User: The target is transcription termination factor Rho from Thermodesulfobacteriota.

Target sequence: MAEEEKEIEEEKKGPSLPSKPLEKLTIKELREIALKIPNVQGVHGMNKAELVALLKDYFGIKEEKKRDVASIRELKKKIRELKAKREEARSKGDKKIVNILRRRISRLKKKTRRLVA

Starting nanobody, numbered sequentially: EVQLVESGGGLVQAGGSLRLSCAASGSISNSFTMRWYRQAPGKQRELVASIFGSGGILYVDSVKGRFTISRDNAENTLYLQMNSLKPEDTAVYYCWDQDLANLDLHYWGQGTQVTVSS

Co-folded model of the target and the binder:
Amino acid sequence: MAEEEKEIEEEKKGPSLPSKPLEKLTIKELREIALKIPNVQGVHGMNKAELVALLKDYFGIKEEKKRDVASIRELKKKIRELKAKREEARSKGDKKIVNILRRRISRLKKKTRRLVA
Amino acid sequence: EVQLVESGGGLVQAGGSLRLSCAASGSISNSFTMRWYRQAPGKQRELVASIFGSGGILYVDSVKGRFTISRDNAENTLYLQMNSLKPEDTAVYYCWDQDLANLDLHYWGQGTQVTVSS
């Protein structure tokens, strides 16, 4: 009982996260943590992505910097997906689709470089 | 393009109330998460409250029980009802809106001044 209150005091001294990333927790685990927050409403109606965002807001995680990293990961994932679709179209001889995907991949690579610089 | 316009700020005595509004101008906005932030002179902009796409809500500890965030689905308007105002609440208040179709895209309002006198 008293040790849970000490953990709350550590939160005031700076952000601390569970040892496991919030994205790796189950929705049930995320909900259990969120329900302990006295100034939150509507937890049961939230999906996993919203629960992760809620807890990041509560713990004061720097969204702008982590969002930039997440945006880069999402862009790189999309580039890999489009490259796979381009190779499929190439094997089928669909040169029109290959050209469309090449242009989309190029634009995403340029956007990724701007975010890294 | 979505433009956010805050209103409802002003000067109020401690213990008083204000209601802030944030409306999108132009085309109909598809919003996912919406937030209120505030920035006091010489300080960094800080979160006040979040309202999520599902309707879930988070308040920071300093406004718990005094502020109420809400959203009008029909008007796509974000509100912040501020009660029991304290001089510490003095700041420029900003509306923040995350685009539903592209979660990397968000918009800031221009801000509305709230001043709480003792």

Reply: Every structure and outcome here is a computed prediction, with no measured affinity behind it.

User: How does a nanobody mutant with R35N, I57S and Q98D fare?

Reply: It comes out behind the starting design, our reference, in the prediction. In the reference, binder R35 forms a salt bridge with target D57, binder I57 pairs backbone to backbone with target Q41, and binder Q98 has no steady contact. The mutant cannot be placed reliably, perhaps because neutral asparagine loses the charge pairing.

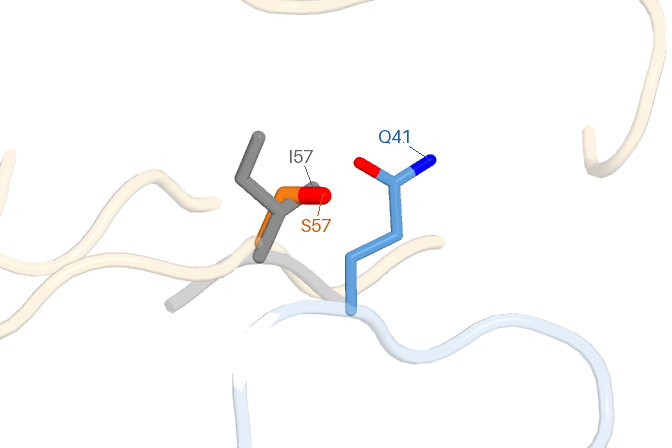
Binder I57S near target Q41, with the old side chain gray, the new one orange and target residues blue. Only one of the repeated predictions is pictured each time, with dashes for its possible hydrogen bonds; the discussion ignores those that don't recur across predictions.

User: What about R35S, S54L and I57T?

Reply: Predicted affinity decreases sharply, and no convincing complex emerges. Besides removing the arginine, this mutant loses the hydroxyl of binder S54, which hydrogen bonds to target E50 through both side chain and backbone. Leucine is a poor partner for a carboxylate, though its effect is not isolated.

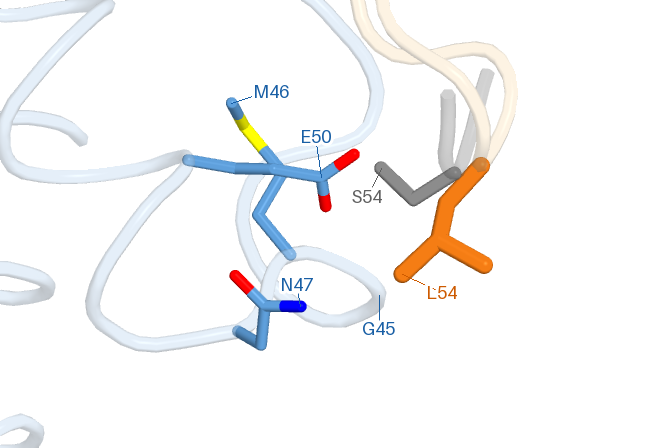
Binder S54L beside target G45, M46, N47 and E50.

User: And S29A alone?

Reply: It underperforms badly in silico, leaving the binding mode uncertain. Binder S29, in CDR1, has no steady target contact, so the contacts do not explain this result.

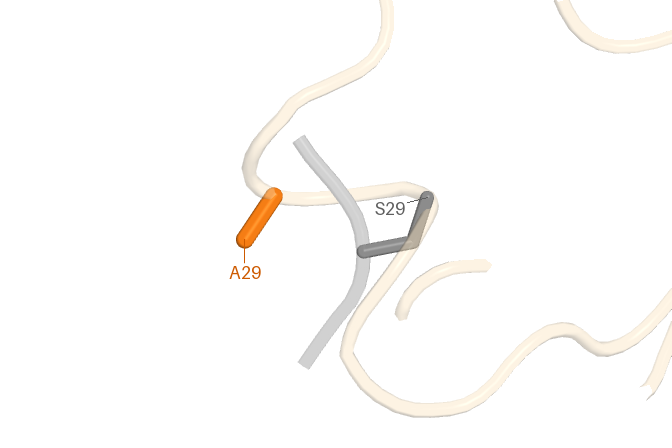
Binder S29A, with no target residue near enough to draw.

User: What happens with R35N, I57V and Y59L?

Reply: The combination is computed to be highly unfavorable, with no dependable placement. In the reference, binder I57 and Y59 use their backbones to bond to target Q41 and N39. Valine and leucine could in principle keep those bonds, which casts suspicion on the lost salt bridge without clearing the other substitutions.

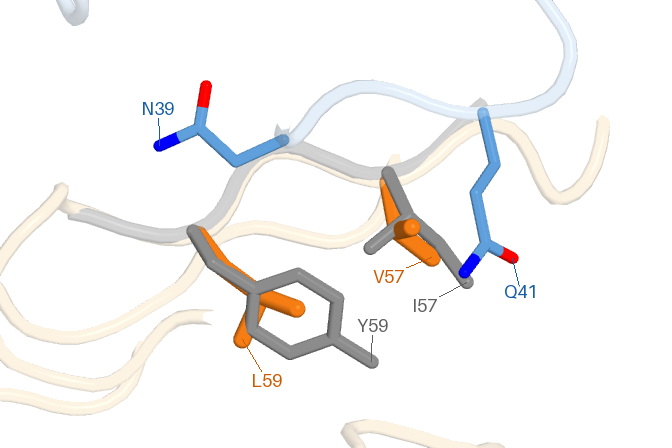
Binder I57V and Y59L alongside target N39 and Q41.

User: How about R35K, F52E and Y59L?

Reply: This mutant comes out far behind in the prediction and finds no settled orientation. Lysine keeps the positive charge, but binder F52 normally rests against target M46, A53 and L54. Glutamate would plausibly suit that nonpolar patch poorly, especially with acidic target residues nearby.

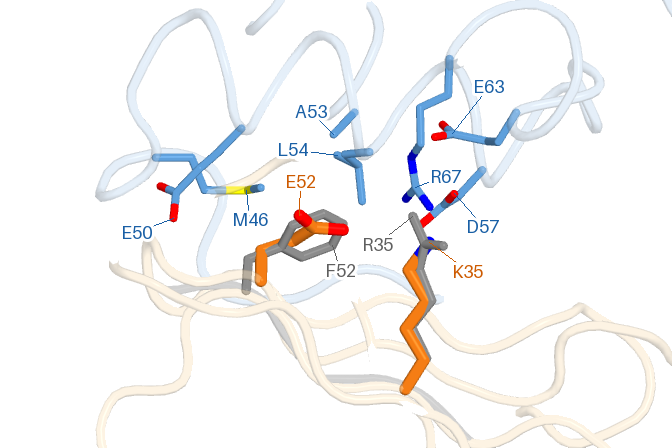
Binder F52E and R35K with target residues including M46, A53, L54 and D57.

User: What do F52Q, G53I and S54A do?

Reply: Predicted affinity decreases steeply, with no reliable complex to inspect. In the reference, this CDR2 stretch combines the ring's packing with hydrogen bonds from binder G53 and S54 to target E50. The substitutions remove the ring, restrict a flexible backbone and delete a hydroxyl, and any of these could contribute.

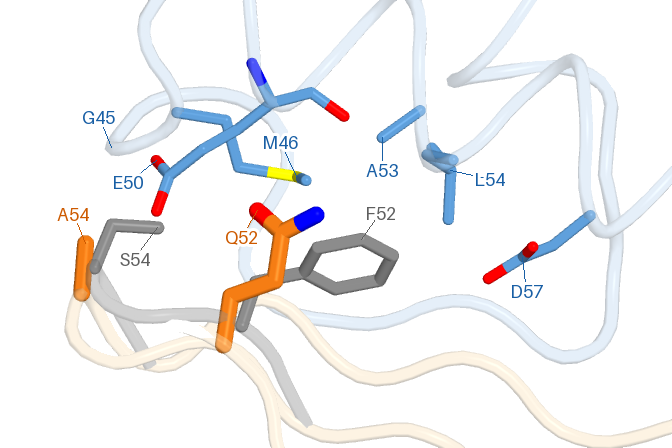
Binder F52Q and S54A near target M46, E50, A53 and L54.

User: What about N102D, L103R and H106D in CDR3?

Reply: This mutant outperforms the reference in silico and replaces it. None of the three positions contacts the target steadily, before or after. The nanobody shifts, so that target E50 lies against binder F52 instead of binder F32. The benefit may be indirect and cannot be assigned to one substitution.

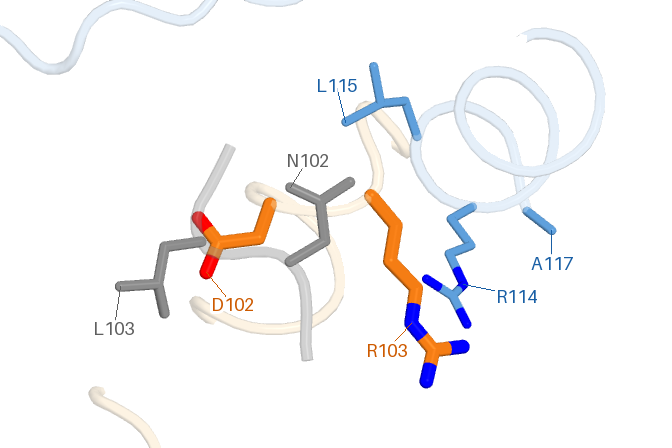
Binder L103R and N102D with target R114, L115 and A117.

User: And adding L105I?

Reply: Predicted affinity increases, making this the new reference. Neither isomer has a steady target contact, but the binder moves again and its F32 settles against target A49, E50 and A53. A subtle change in CDR3 shape may help bring that ring onto the helix, where small alanines leave room for it.

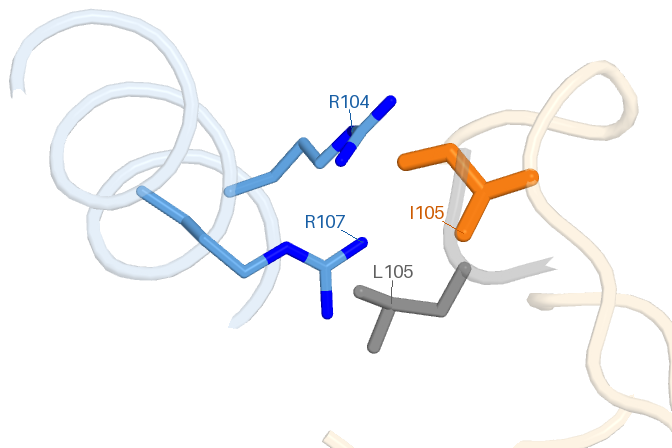
Binder L105I with target R104 and R107.

User: How does F52S do?

Reply: It is computed to be strongly unfavorable, and no trustworthy arrangement is found. Binder F52 covers target M46, E50, A53 and L54, a largely nonpolar surface that a small polar serine would struggle to cover. This single substitution is the clearest sign that hydrophobic packing matters here.

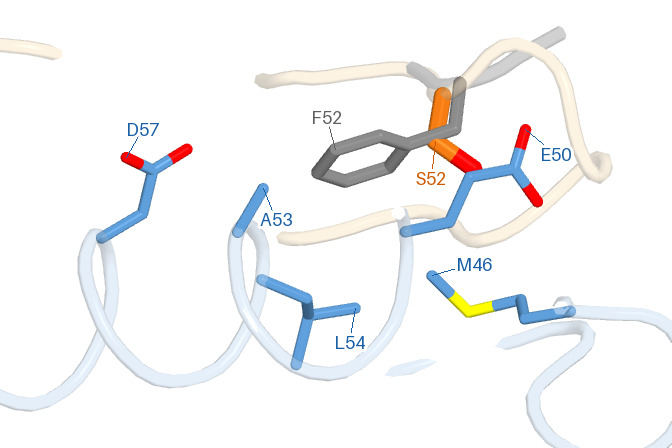
Binder F52S facing target M46, E50, A53 and L54.

User: What about R35L, G53R and R103L?

Reply: The mutant falls far behind in the prediction, its position unresolved. Leucine at binder position 35 cannot form the salt bridge to target D57, and arginine at binder position 53 may disturb the backbone bond to target E50. Binder R103 only grazes target A49 and A53 in the reference, so it has little direct contact to lose.

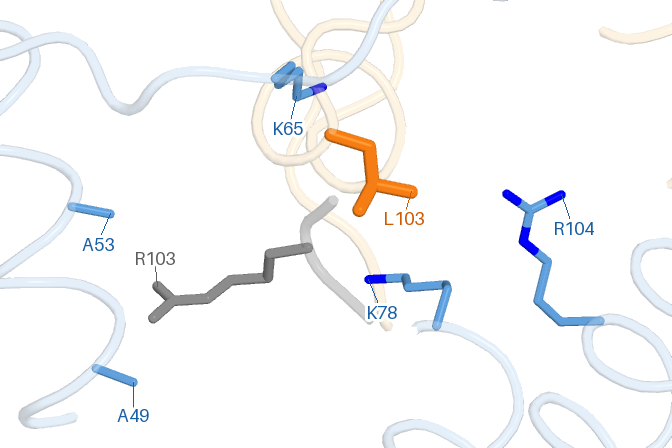
Binder R103L with target residues including A49 and A53.

User: What does Y59W change?

Reply: Predicted affinity is essentially unchanged, and the reference keeps its tyrosine. Tryptophan retains the backbone pairing with target N39, loses a second hydrogen bond to it, and lies against target N39, V40 and Q41. Binder I57 also gains packing with target Q41. These gains and the loss may roughly cancel.

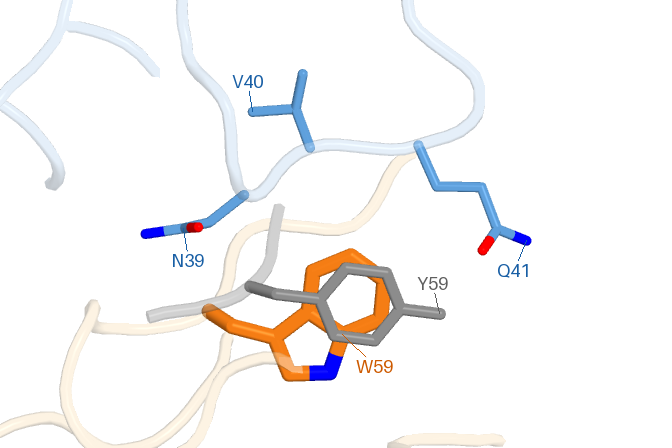
Binder Y59W beside target N39, V40 and Q41.

User: And F52L, S54K and D99Q?

Reply: Together they underperform severely in silico, yielding no credible complex. Leucine keeps binder position 52 hydrophobic but changes its shape, while binder D99 has no steady contact to lose. Lysine might seem a match for target E50, yet it probably cannot reproduce the short serine's hydrogen bond geometry. The individual effects remain unresolved.

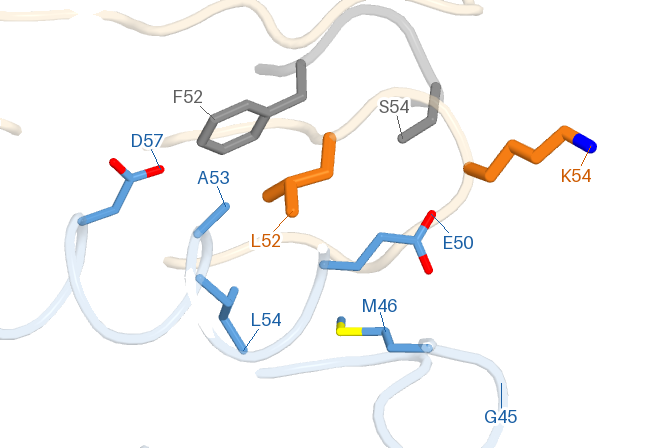
Binder F52L and S54K near target G45, M46, E50 and L54.

User: How do G55F, G56T and D102R fare?

Reply: Predicted affinity decreases greatly, and the placement becomes unreliable. Both binder glycines brush target Q41, and G56 also skims target G42 and M46, so larger residues may crowd or distort this turn. In the current reference, binder D102 forms a salt bridge with target K78, which arginine could not keep.

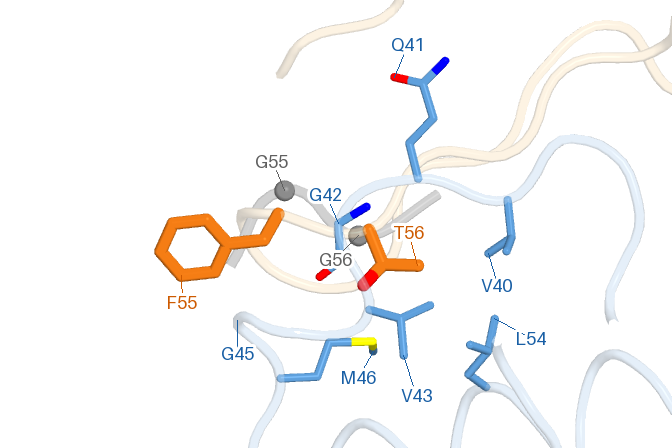
Binder G56T and G55F near target Q41, G42 and M46.

User: What about T33L, F52V and L100G?

Reply: This mutant comes out ahead in the prediction and becomes the reference. Binder V52 still meets target M46, E50 and L54 but gives up A53. Binder L33 lightly touches target A53, L54 and D57, where threonine has no steady contact, and binder position 100 stays uninvolved. As the nanobody shifts, its S54 gains a hydrogen bond to the backbone of target G45, its K64 reaches target P38, and its L58 trades target L54 for N39. Leucine and valine may share the patch the ring covered, but no substitution earns the credit alone.

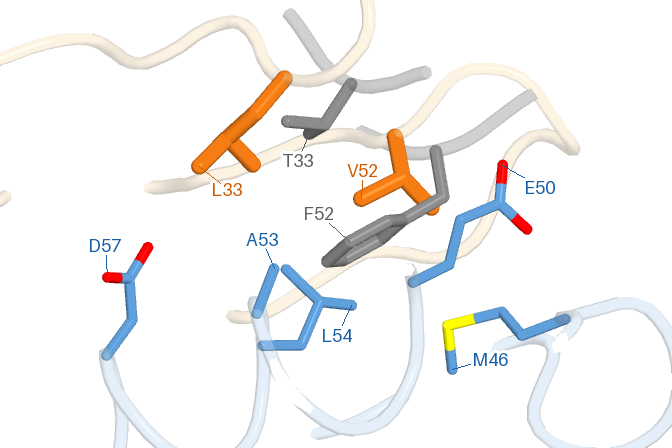
Binder F52V and T33L with target M46, E50, A53, L54 and D57.

User: And L33S?

Reply: It is computed to be unfavorable. Serine loses leucine's light contacts with target A53, L54 and D57, and the binder repositions. This suggests that even glancing contact from a nonpolar side chain is useful here.

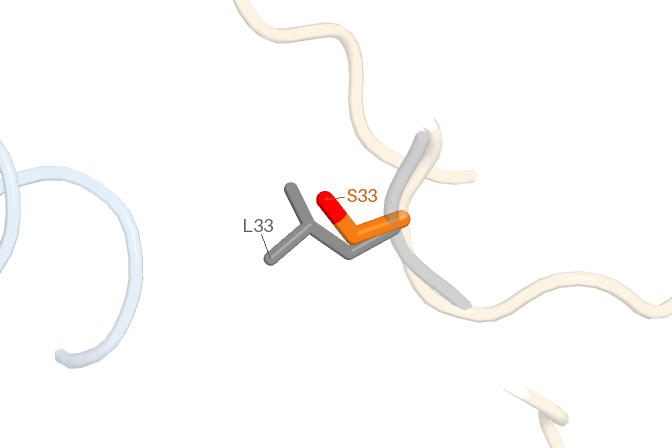
Binder L33S, with no target residue close enough to show.

User: What happens with F32P, R35E and D106S?

Reply: The mutant underperforms by a wide margin in silico, with no clear binding mode. Proline removes the binder ring lying on target A49, E50 and A53, and glutamate would put a like charge opposite target D57. Both are plausible causes, whereas binder D106 has no steady contact.

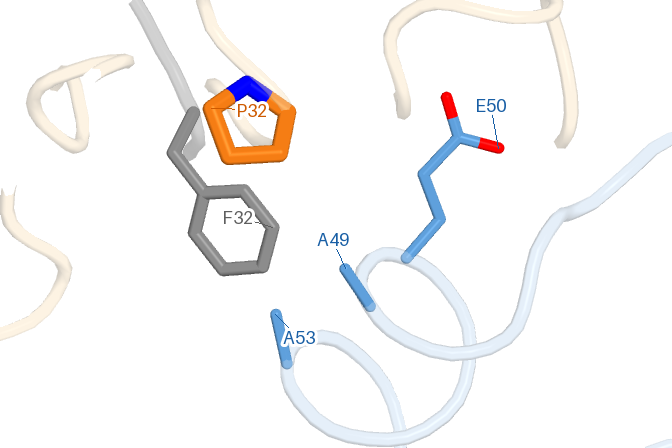
Binder F32P beside target A49, E50 and A53.

User: How about I57P alone?

Reply: Predicted affinity decreases drastically, and the complex is no longer well defined. Binder I57 shares a backbone hydrogen bond with target Q41. Proline lacks an amide hydrogen and constrains the chain, so it probably disrupts this pairing with the target loop.

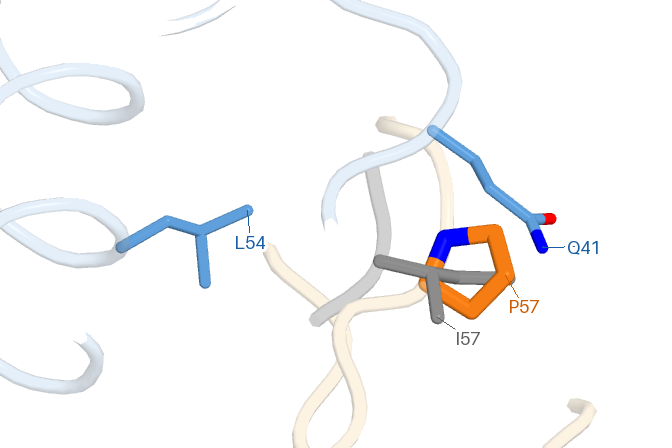
Binder I57P with target Q41 and L54.

User: What do L33M, V52Y and D104W give?

Reply: They come out behind in the prediction. Tyrosine keeps valine's contacts, reaches target A53 and hydrogen bonds to target D57, while binder W104 gains packing against target K76 and T112. Binder M33 loses leucine's light touch on target L54, and in the shifted complex binder L58 moves from target N39 to L54. The contacts do not clearly explain the decline, and added ones evidently guarantee no gain.

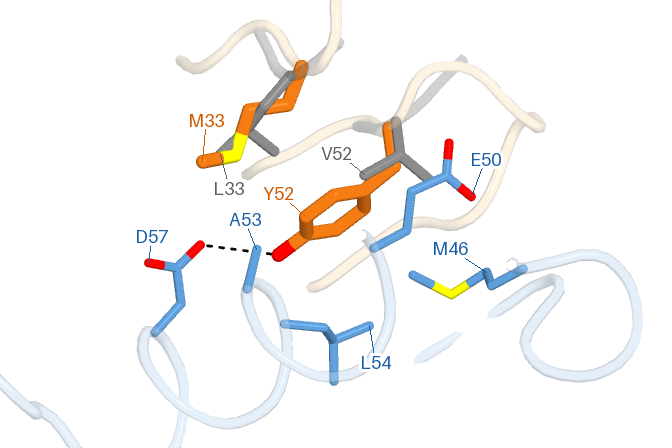
Binder V52Y and L33M near target M46, E50, A53, L54 and D57.

User: And V52Y with Y59R and R103N?

Reply: This set is computed to be very unfavorable. Tyrosine again adds target A53 and the bond to target D57, and binder R59 preserves the backbone bonds to target N39. Binder position 103 goes from grazing target A49 to grazing E63 and K65. The nanobody shifts, its L58 gaining target L54 and its K64 losing target P38. Both tyrosine mutants fall behind, hinting that valine suits this background better, though neither isolates the substitution.

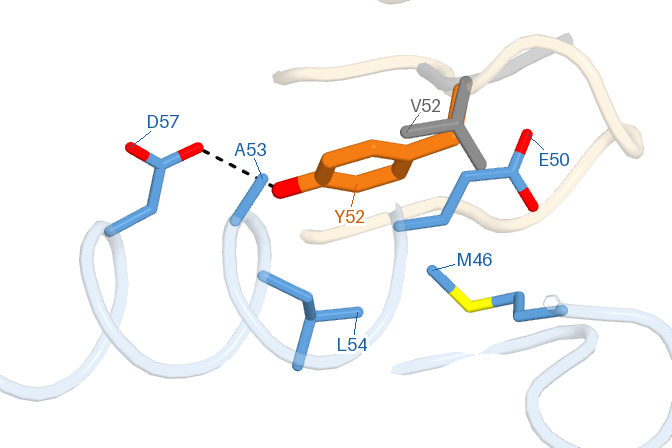
Binder V52Y with target M46, E50, A53, L54 and D57.

User: Which design is best overall?

Reply: The reference carrying T33L, F52V, L100G, N102D, L103R, L105I and H106D, which comes out far ahead of the start in the prediction.

Its sequence: EVQLVESGGGLVQAGGSLRLSCAASGSISNSFLMRWYRQAPGKQRELVASIVGSGGILYVDSVKGRFTISRDNAENTLYLQMNSLKPEDTAVYYCWDQDGADRDIDYWGQGTQVTVSS

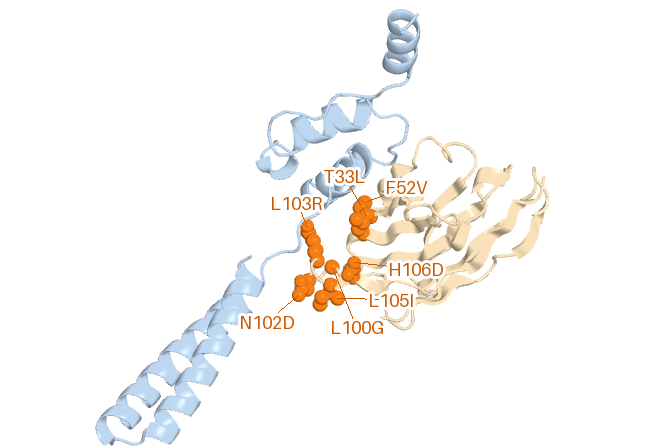
The whole final complex, with the target pale blue, the binder pale orange and side chains that differ from the start as orange spheres.

User: What does this target want from a binder?

Reply: The predictions favor nonpolar cover for the target surface around M46, A49, A53 and L54, supplied by binder F32 and a compact V52, with L33 alongside. They also favor partners for the target's acids: binder R35 and S50 for D57, and binder G53 and S54 for E50. Along the target loop, the backbones of binder I57 and Y59 pair with Q41 and N39, supported by binder L58, D61 and K64, and tryptophan is tolerated at binder position 59. CDR3 substitutions can help without steady contacts of their own.

The predictions argue against serine at binder positions 33 and 52, proline at 57 and, for unclear reasons, alanine at 29. Replacing binder R35 or S54, or enlarging the CDR2 glycines, also looks risky, although that evidence comes only from combined substitutions.